# Minibinder variants against a thiamine pyrophosphate enzyme domain

The target was the thiamine pyrophosphate enzyme N-terminal TPP-binding domain-containing protein from the Nitrospinae/Tectomicrobia group.

Target sequence: MSERGASAAKTLARFEALGFTHVLMLPDSESRLLYDAVGRSASIRLITPCREGESMAIAAGLWAGGKKPLVVLQCTGLMEAGDALRGCGLGPRIPLRLVVGWRGYAGAIASKKPIDSAYTYTGPLLSAWGIPHWHLMRDEDLPLLDTMDRTAGETSLPAAVVTGHTFRP

Starting minibinder sequence: MTPEELAERLRKYWEERADEFKPGIPILKENIVIQKVTSLETNEIFTFVFVITDDGPAGAVAVHTEIADN

Here is the predicted structure of the unmutated complex.
Amino acid sequence: MSERGASAAKTLARFEALGFTHVLMLPDSESRLLYDAVGRSASIRLITPCREGESMAIAAGLWAGGKKPLVVLQCTGLMEAGDALRGCGLGPRIPLRLVVGWRGYAGAIASKKPIDSAYTYTGPLLSAWGIPHWHLMRDEDLPLLDTMDRTAGETSLPAAVVTGHTFRP
Amino acid sequence: MTPEELAERLRKYWEERADEFKPGIPILKENIVIQKVTSLETNEIFTFVFVITDDGPAGAVAVHTEIADN
Repeated sequence: MSERGASAAKTLARFEALGFTHVLMLPDSESRLLYDAVGRSASIRLITPCREGESMAIAAGLWAGGKKPLVVLQCTGLMEAGDALRGCGLGPRIPLRLVVGWRGYAGAIASKKPIDSAYTYTGPLLSAWGIPHWHLMRDEDLPLLDTMDRTAGETSLPAAVVTGHTFRP
Repeated sequence: MTPEELAERLRKYWEERADEFKPGIPILKENIVIQKVTSLETNEIFTFVFVITDDGPAGAVAVHTEIADN
């Protein structure tokens, strides 16, 4: 059984293999190693917007221009960006690819008590929006990024991967 | 990519989905493309303002939603 959390380096390699040209991502403690790894990539342009709603709009524009953007955000950012996700992805049928952090989940499991309510809304919100999603918990789950990408491309609608643990080396 | 190329790509994308969407006539001004699309299901009009930079489209800088009068 492999370690909890996916390797940041292996995750970046998967993004590169899938042909993502841009990653839109705000810094966050659980994804810091991934953020740093993406920033060092030779093939992926890292863009750090001021707000998560901006990520959705920038991604829509990049997609329209023939690029392949990936939006990486925390569950709190997903809640904040909900209207932008509707307007830039769901409503106009634009296939935004999302990686959503599930902050608080690992701590809640460890403590057997909720630590942060935001993670509890992530699945229900994605389901309410009809966004298919899969949980990436460790290295063996990295092929779910391929599944998310293919699903978004086939449906021309957003699809998501939800990450349950801090990215590791 | 030029403003004309971006507008044509978007028009084609939504015209391929004509049972769901009706794209508007784009407004092209310098490095800006203003593109509307109407959802036939919800009667919502999504207005995108795309900015084109040296590296290609920088993103939609505004997305406005309104209900079509019809």

All structures and binding changes described here were predicted by a computational model, and none was observed experimentally.

## Round 1: Phenylalanine 50 to histidine, alanine 60 to tryptophan

Benchmarked against the starting design, the initial reference, this double variant ranked far lower for predicted binding. Binder Phe50 had rested on Gly61 and Ala64 of a target helix, while binder Ala60 had packed against target Ala57 and shared a backbone hydrogen bond with it. The variant could not be placed reliably on the target. A more polar ring or added bulk could each have spoiled this close fit, but their effects were not separated.

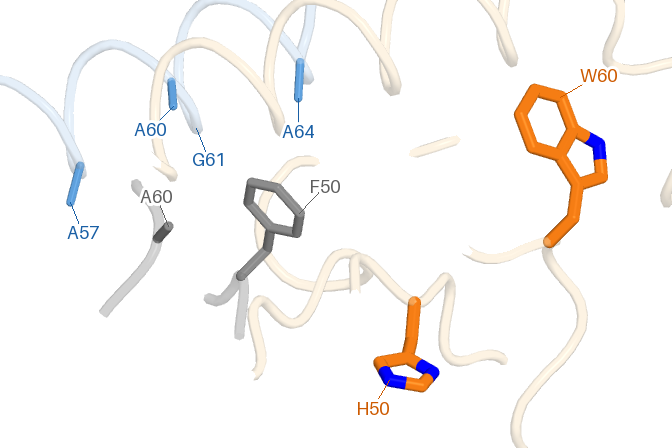
Phe50 to histidine and Ala60 to tryptophan, overlaid on the earlier pose near target Ala57, Ala60, Gly61 and Ala64, with old side chains gray, new ones orange and target residues blue. The close-ups each come from a single predicted structure, whose polar contacts are dashed; the text counts only contacts that most of the models share.

## Round 2: Proline 57 to valine, glycine 59 to arginine

The paired change helped predicted binding, and the variant became the reference. Binder Pro57 had lain against target Gly61 and Gly65, whereas valine only grazed target Leu62. Binder Gly59 had made glancing contacts, whereas arginine packed against target Ile58. Between them, binder Ala58 gained a backbone hydrogen bond to target Leu62. The strand may have settled better along the helix, though neither mutation could be credited alone.

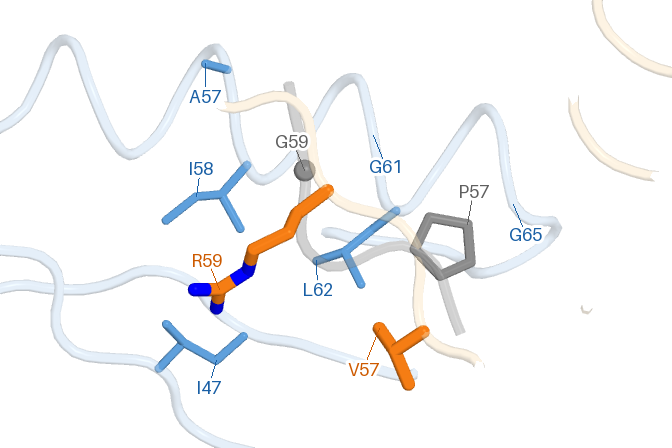
Pro57 to valine and Gly59 to arginine, near target Ile58, Gly61, Leu62 and Gly65.

## Round 3: Alanine 58 to asparagine

The verdict on this mutation was poorer predicted binding. Asparagine kept the backbone hydrogen bond to target Leu62 and added packing on target Gly61. Nearby, binder Asp55 gained a backbone hydrogen bond with target Arg45 and binder Val57 reached target Ile47, but binder Val63 left target Cys88. Fitting a polar amide against the helix may have cost more than the added contacts returned.

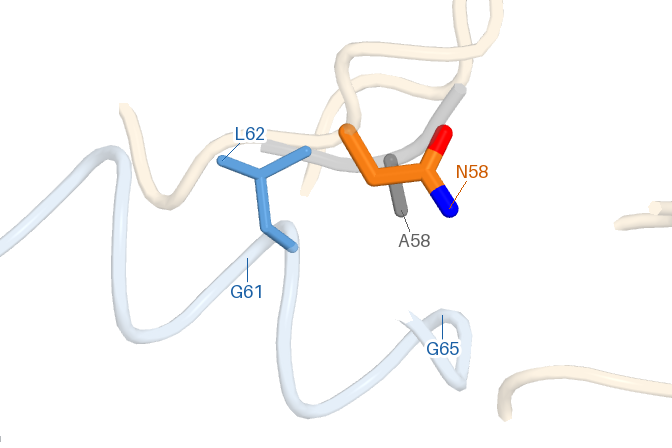
Ala58 to asparagine, beside target Gly61, Leu62 and Gly65.

## Round 4: Phenylalanine 48 to threonine

Against the target, the Thr48 form was predicted to perform far worse than the reference. Phenylalanine had covered the nonpolar side chains of target Pro92 and Ile94, and with threonine no dependable binding arrangement emerged. A short, partly polar side chain probably could not fill the space the ring had occupied against this loop.

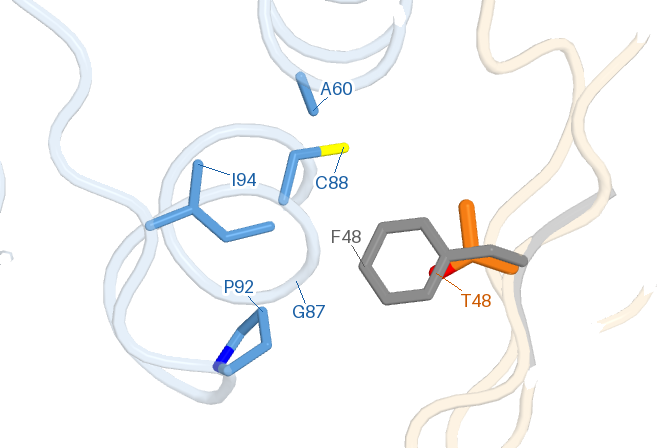
Phe48 to threonine, with target Cys88, Pro92 and Ile94.

## Round 5: Glutamate 20 to arginine

Compared with the reference, the Arg20 variant ranked lower for computed binding. Glutamate, in a binder loop, had formed a salt bridge with target Arg93. Arginine still touched that residue but set one positive charge beside another. Binder Arg17 no longer sat close to target Arg93, yet this relief apparently did not offset trading attraction for repulsion.

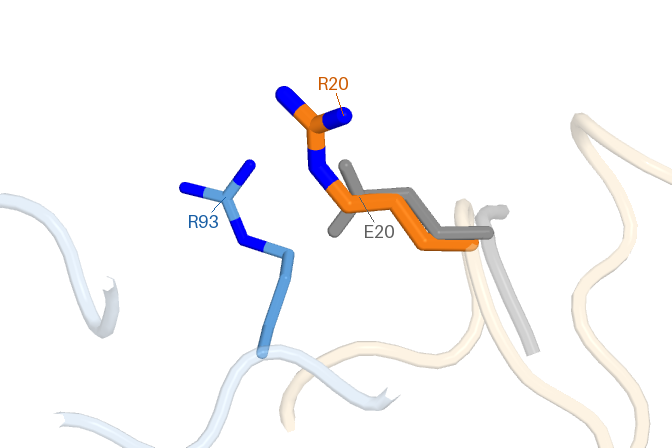
Glu20 to arginine, opposite target Arg93.

## Round 6: Tryptophan 14 to tyrosine

This mutation helped modelled binding and was carried into the new reference. From the binder's first helix, tryptophan and tyrosine each made a hydrogen bond to the backbone of target Pro92. The smaller ring may have presented its donor at a better angle, but the unchanged contacts did not explain the gain.

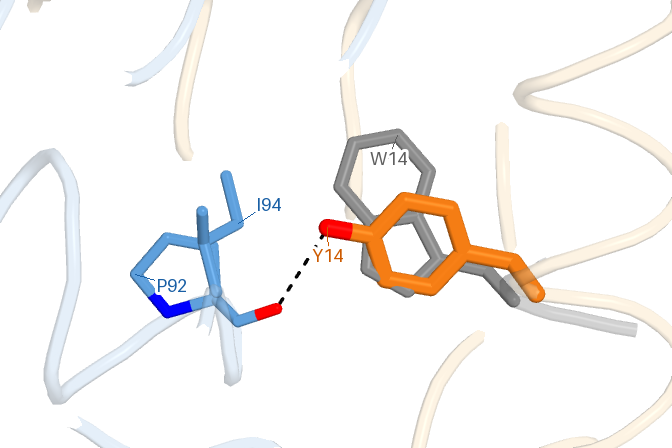
Trp14 to tyrosine, near target Pro92 and Ile94.

## Round 7: Valine 57 to glutamate

The result for Glu57 was improved predicted binding, making this variant the reference. Valine had only brushed target His22 and Leu62. Glutamate packed against both and against target Arg45, forming a hydrogen bond with the histidine and a salt bridge with the arginine. Its reach and negative charge appeared to suit this polar patch, even though binder Arg59 now lay near the like charge of Arg45. Elsewhere, binder Tyr13 replaced binder Arg17 as the hydrogen-bond partner of target Ser156.

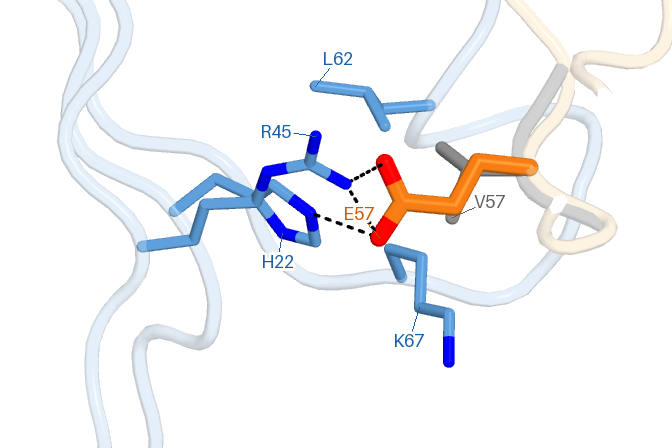
Val57 to glutamate, among target His22, Arg45, Leu62 and Lys67.

## Round 8: Phenylalanine 46 to serine, alanine 58 to phenylalanine

This doubly mutated form performed far worse than the reference in the binding prediction. Binder Phe46 had covered target Gly87, Gly91 and Pro92, while serine made no lasting contact. Binder Phe58 kept the backbone bond to target Leu62 and touched target Gly65. Other losses included the packing of binder Thr65 on target Arg86. Removal of the ring at 46 was a plausible cause, although bulk at 58 could have contributed.

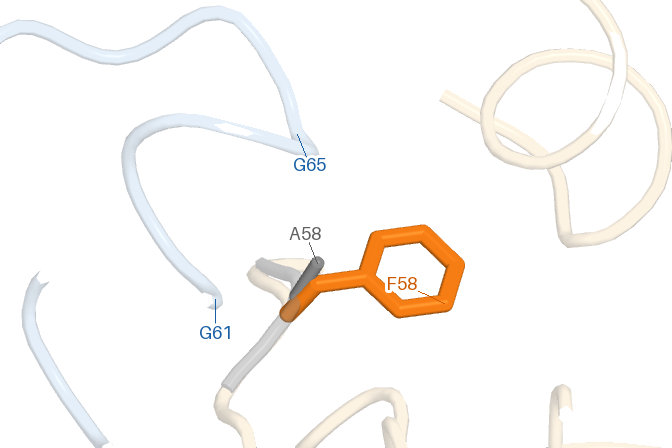
Ala58 to phenylalanine, beside target Gly61 and Gly65.

## Round 9: Phenylalanine 46 to glutamate, alanine 60 to tryptophan

Set against the reference, this variant ranked far lower for predicted binding. Binder Glu46 merely skimmed target Arg86, Gly87 and Pro92, giving up the ring's packing. Binder Trp60 reached target Ala60, Cys88 and Ile94 in place of target Ala57. Meanwhile, binder Leu10, Phe21 and Phe48 lost their respective contacts with target Ala64, Gly91 and Ile94. The large indole may have wedged the surfaces apart, but its effect could not be separated from the loss of Phe46.

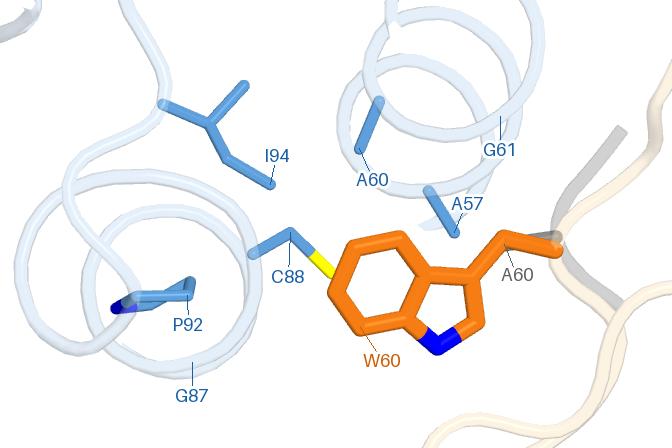
Binder Ala60 to tryptophan, among target Ala57, Ala60, Cys88 and Ile94.

## Round 10: Leucine 6 to isoleucine, leucine 40 to lysine

Together these mutations hurt computed binding. Leu6, on the binder's first helix, had packed against target Ala64, whereas isoleucine made only faint contact with target Ala64 and Gly65. Binder Arg9 also lost its packing on Gly65. Binder loop position 40 had no persistent target contact with either side chain. Isoleucine, which branches nearer the backbone, may have fitted less well, although an indirect effect of the lysine remained possible.

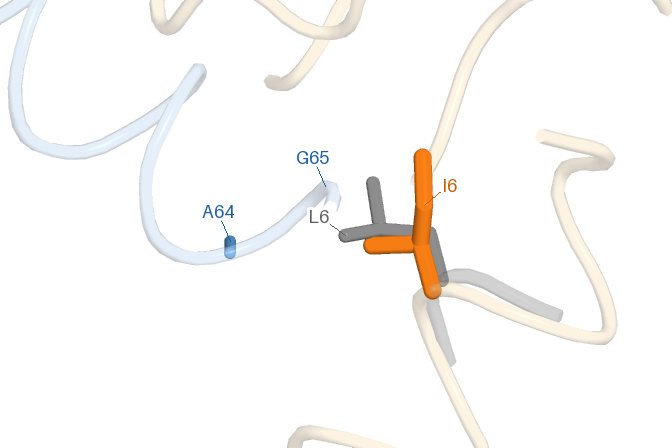
Leu6 to isoleucine, next to target Ala64 and Gly65.

## Round 11: Glutamate 57 to proline

The outcome of restoring proline was far poorer predicted binding. Its ring still packed against target His22 and Leu62, but the hydrogen bond to His22 and the salt bridge to target Arg45 were gone. Binder Thr65 also stopped packing on target Arg86. Nonpolar contact seemed no substitute for the carboxylate, and proline's rigid backbone may have further strained the strand.

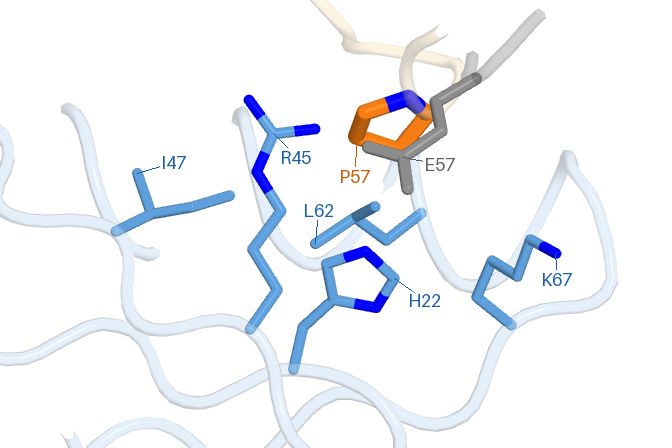
Glu57 to proline, with target His22, Arg45, Ile47 and Leu62.

## Round 12: Methionine 1 to tyrosine

Against the target, the Tyr1 form was computed to perform far worse than the reference. The binder's terminal methionine had rested on target Gly65, and tyrosine touched both Gly65 and Gly66. Binder Arg9 shifted its packing from Gly65 to target Trp63 and Ala64. The stiff ring may have crowded the end of the target helix, but the contacts did not account for so large a penalty.

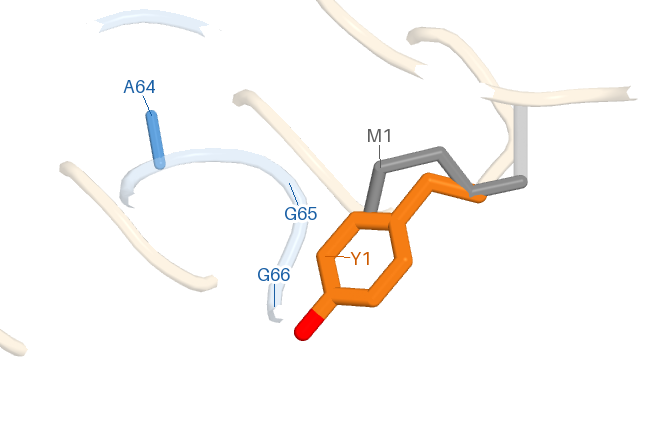
Met1 to tyrosine, near target Ala64, Gly65 and Gly66.

## Round 13: Aspartate 55 to leucine, glutamate 57 to asparagine

Benchmarked against the reference, this double variant ranked far lower for modelled binding. Both binder acids had formed salt bridges with target Arg45. Leucine scarcely reached that arginine, and asparagine retained only the packing on target Leu62, without the hydrogen bond to target His22. Leaving Arg45 without either acidic partner probably drove the decline, though each mutation's share was unknown.

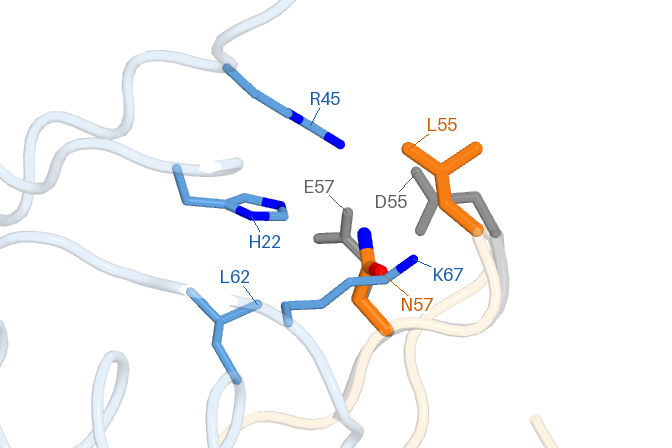
Asp55 to leucine and Glu57 to asparagine, near target His22, Arg45 and Leu62.

## Round 14: Alanine 58 to valine

This mutation was about neutral for predicted binding, so the reference kept alanine. Valine preserved the backbone bond to target Leu62 and added packing on target Gly61 and Gly65. In exchange, binder Arg9, Leu10 and Glu57 lost packing on target Gly65, Ala64 and Leu62, respectively. The gains and losses appeared to cancel, suggesting that the site accepted a small nonpolar group more readily than asparagine's amide.

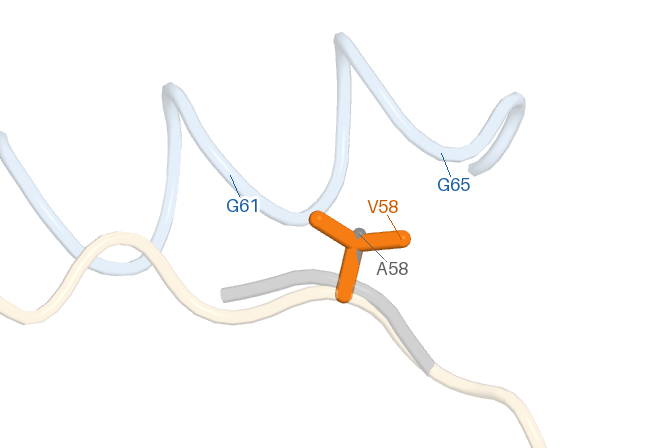
Ala58 to valine, beside target Gly61 and Gly65.

## Round 15: Phenylalanine 21 to tyrosine

On balance, Tyr21 left predicted binding essentially unaffected and was not retained. From the binder's first strand, both rings lay against target Gly91, Pro92 and Arg93, and tyrosine added hydrogen bonds to the backbone of Gly91 and Arg93. Binder Glu20 and Thr65 lost packing on target Arg93 and Arg86, respectively. Those losses, and the cost of stripping water from the hydroxyl, may have offset the new bonds.

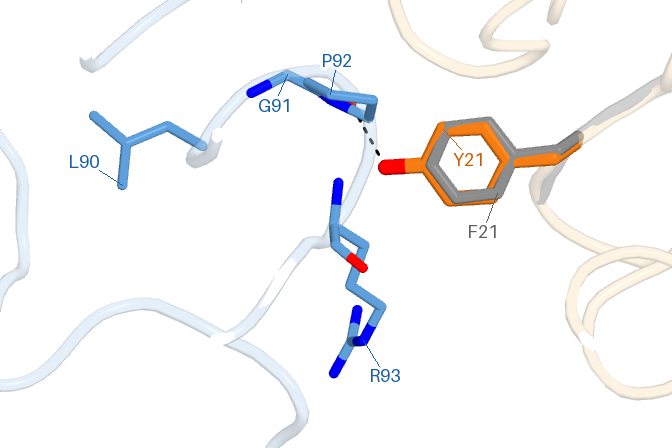
Phe21 to tyrosine, against target Gly91, Pro92 and Arg93.

## Round 16: Glutamate 57 to alanine

The alanine form was predicted to bind the target less well than the reference. Its methyl group made only marginal contact with target Leu62, and glutamate's interactions with target His22 and Arg45 disappeared. Binder Arg17 regained its hydrogen bond to target Ser156, evidently without compensating. The penalty was milder than with proline, consistent with alanine removing the polar contacts without also constraining the backbone.

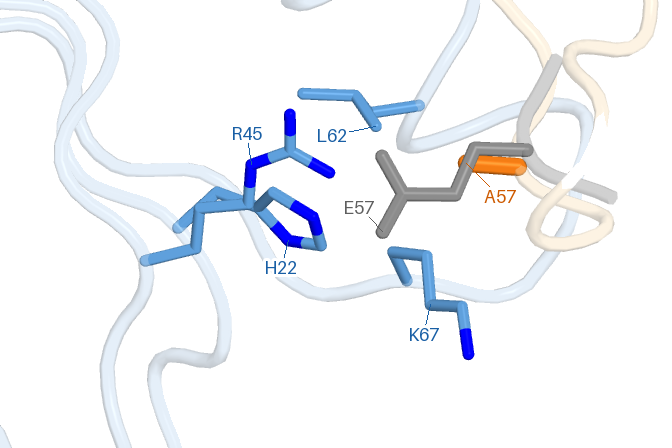
Glu57 to alanine, with target His22, Arg45, Leu62 and Lys67.

## The final design

The best design was the variant from round 7, which had a confidently modelled interface and ranked far above the start for predicted binding. It carried tryptophan 14 to tyrosine, proline 57 to glutamate (by way of valine) and glycine 59 to arginine.

Final sequence: MTPEELAERLRKYYEERADEFKPGIPILKENIVIQKVTSLETNEIFTFVFVITDDGEARAVAVHTEIADN

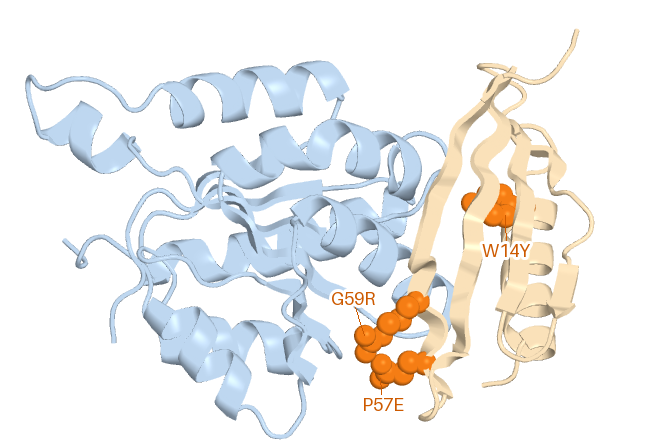
The whole final complex, with the target pale blue, the binder pale orange and the side chains that differ from the start as orange spheres.

## What the target wanted from a binder

The predictions favored aromatic cover over the target segment from Gly87 to Ile94, supplied by phenylalanines at binder positions 46 and 48 and either phenylalanine or tyrosine at 21. Tyrosine was preferred to tryptophan at binder position 14. They also favored acids facing the target's arginines: binder Glu20 at Arg93, and binder Glu57, alongside Asp55, at Arg45, where the glutamate also reached target His22.

Along the target helix from Ala57 to Gly65, the favored binder had Met1, Leu6 and Phe50, with alanine or valine at 58, arginine at 59 and alanine at 60. The evidence for positions 6, 46, 50, 55, 59 and 60 came only from paired mutations.

The predictions argued against small or polar replacements for the binder's phenylalanines at 46, 48 and 50, against removing or reversing the acidic charges, and against Tyr1, Asn58, Pro57 and probably Trp60. Added contacts alone were a poor guide to predicted binding, since they often displaced existing ones.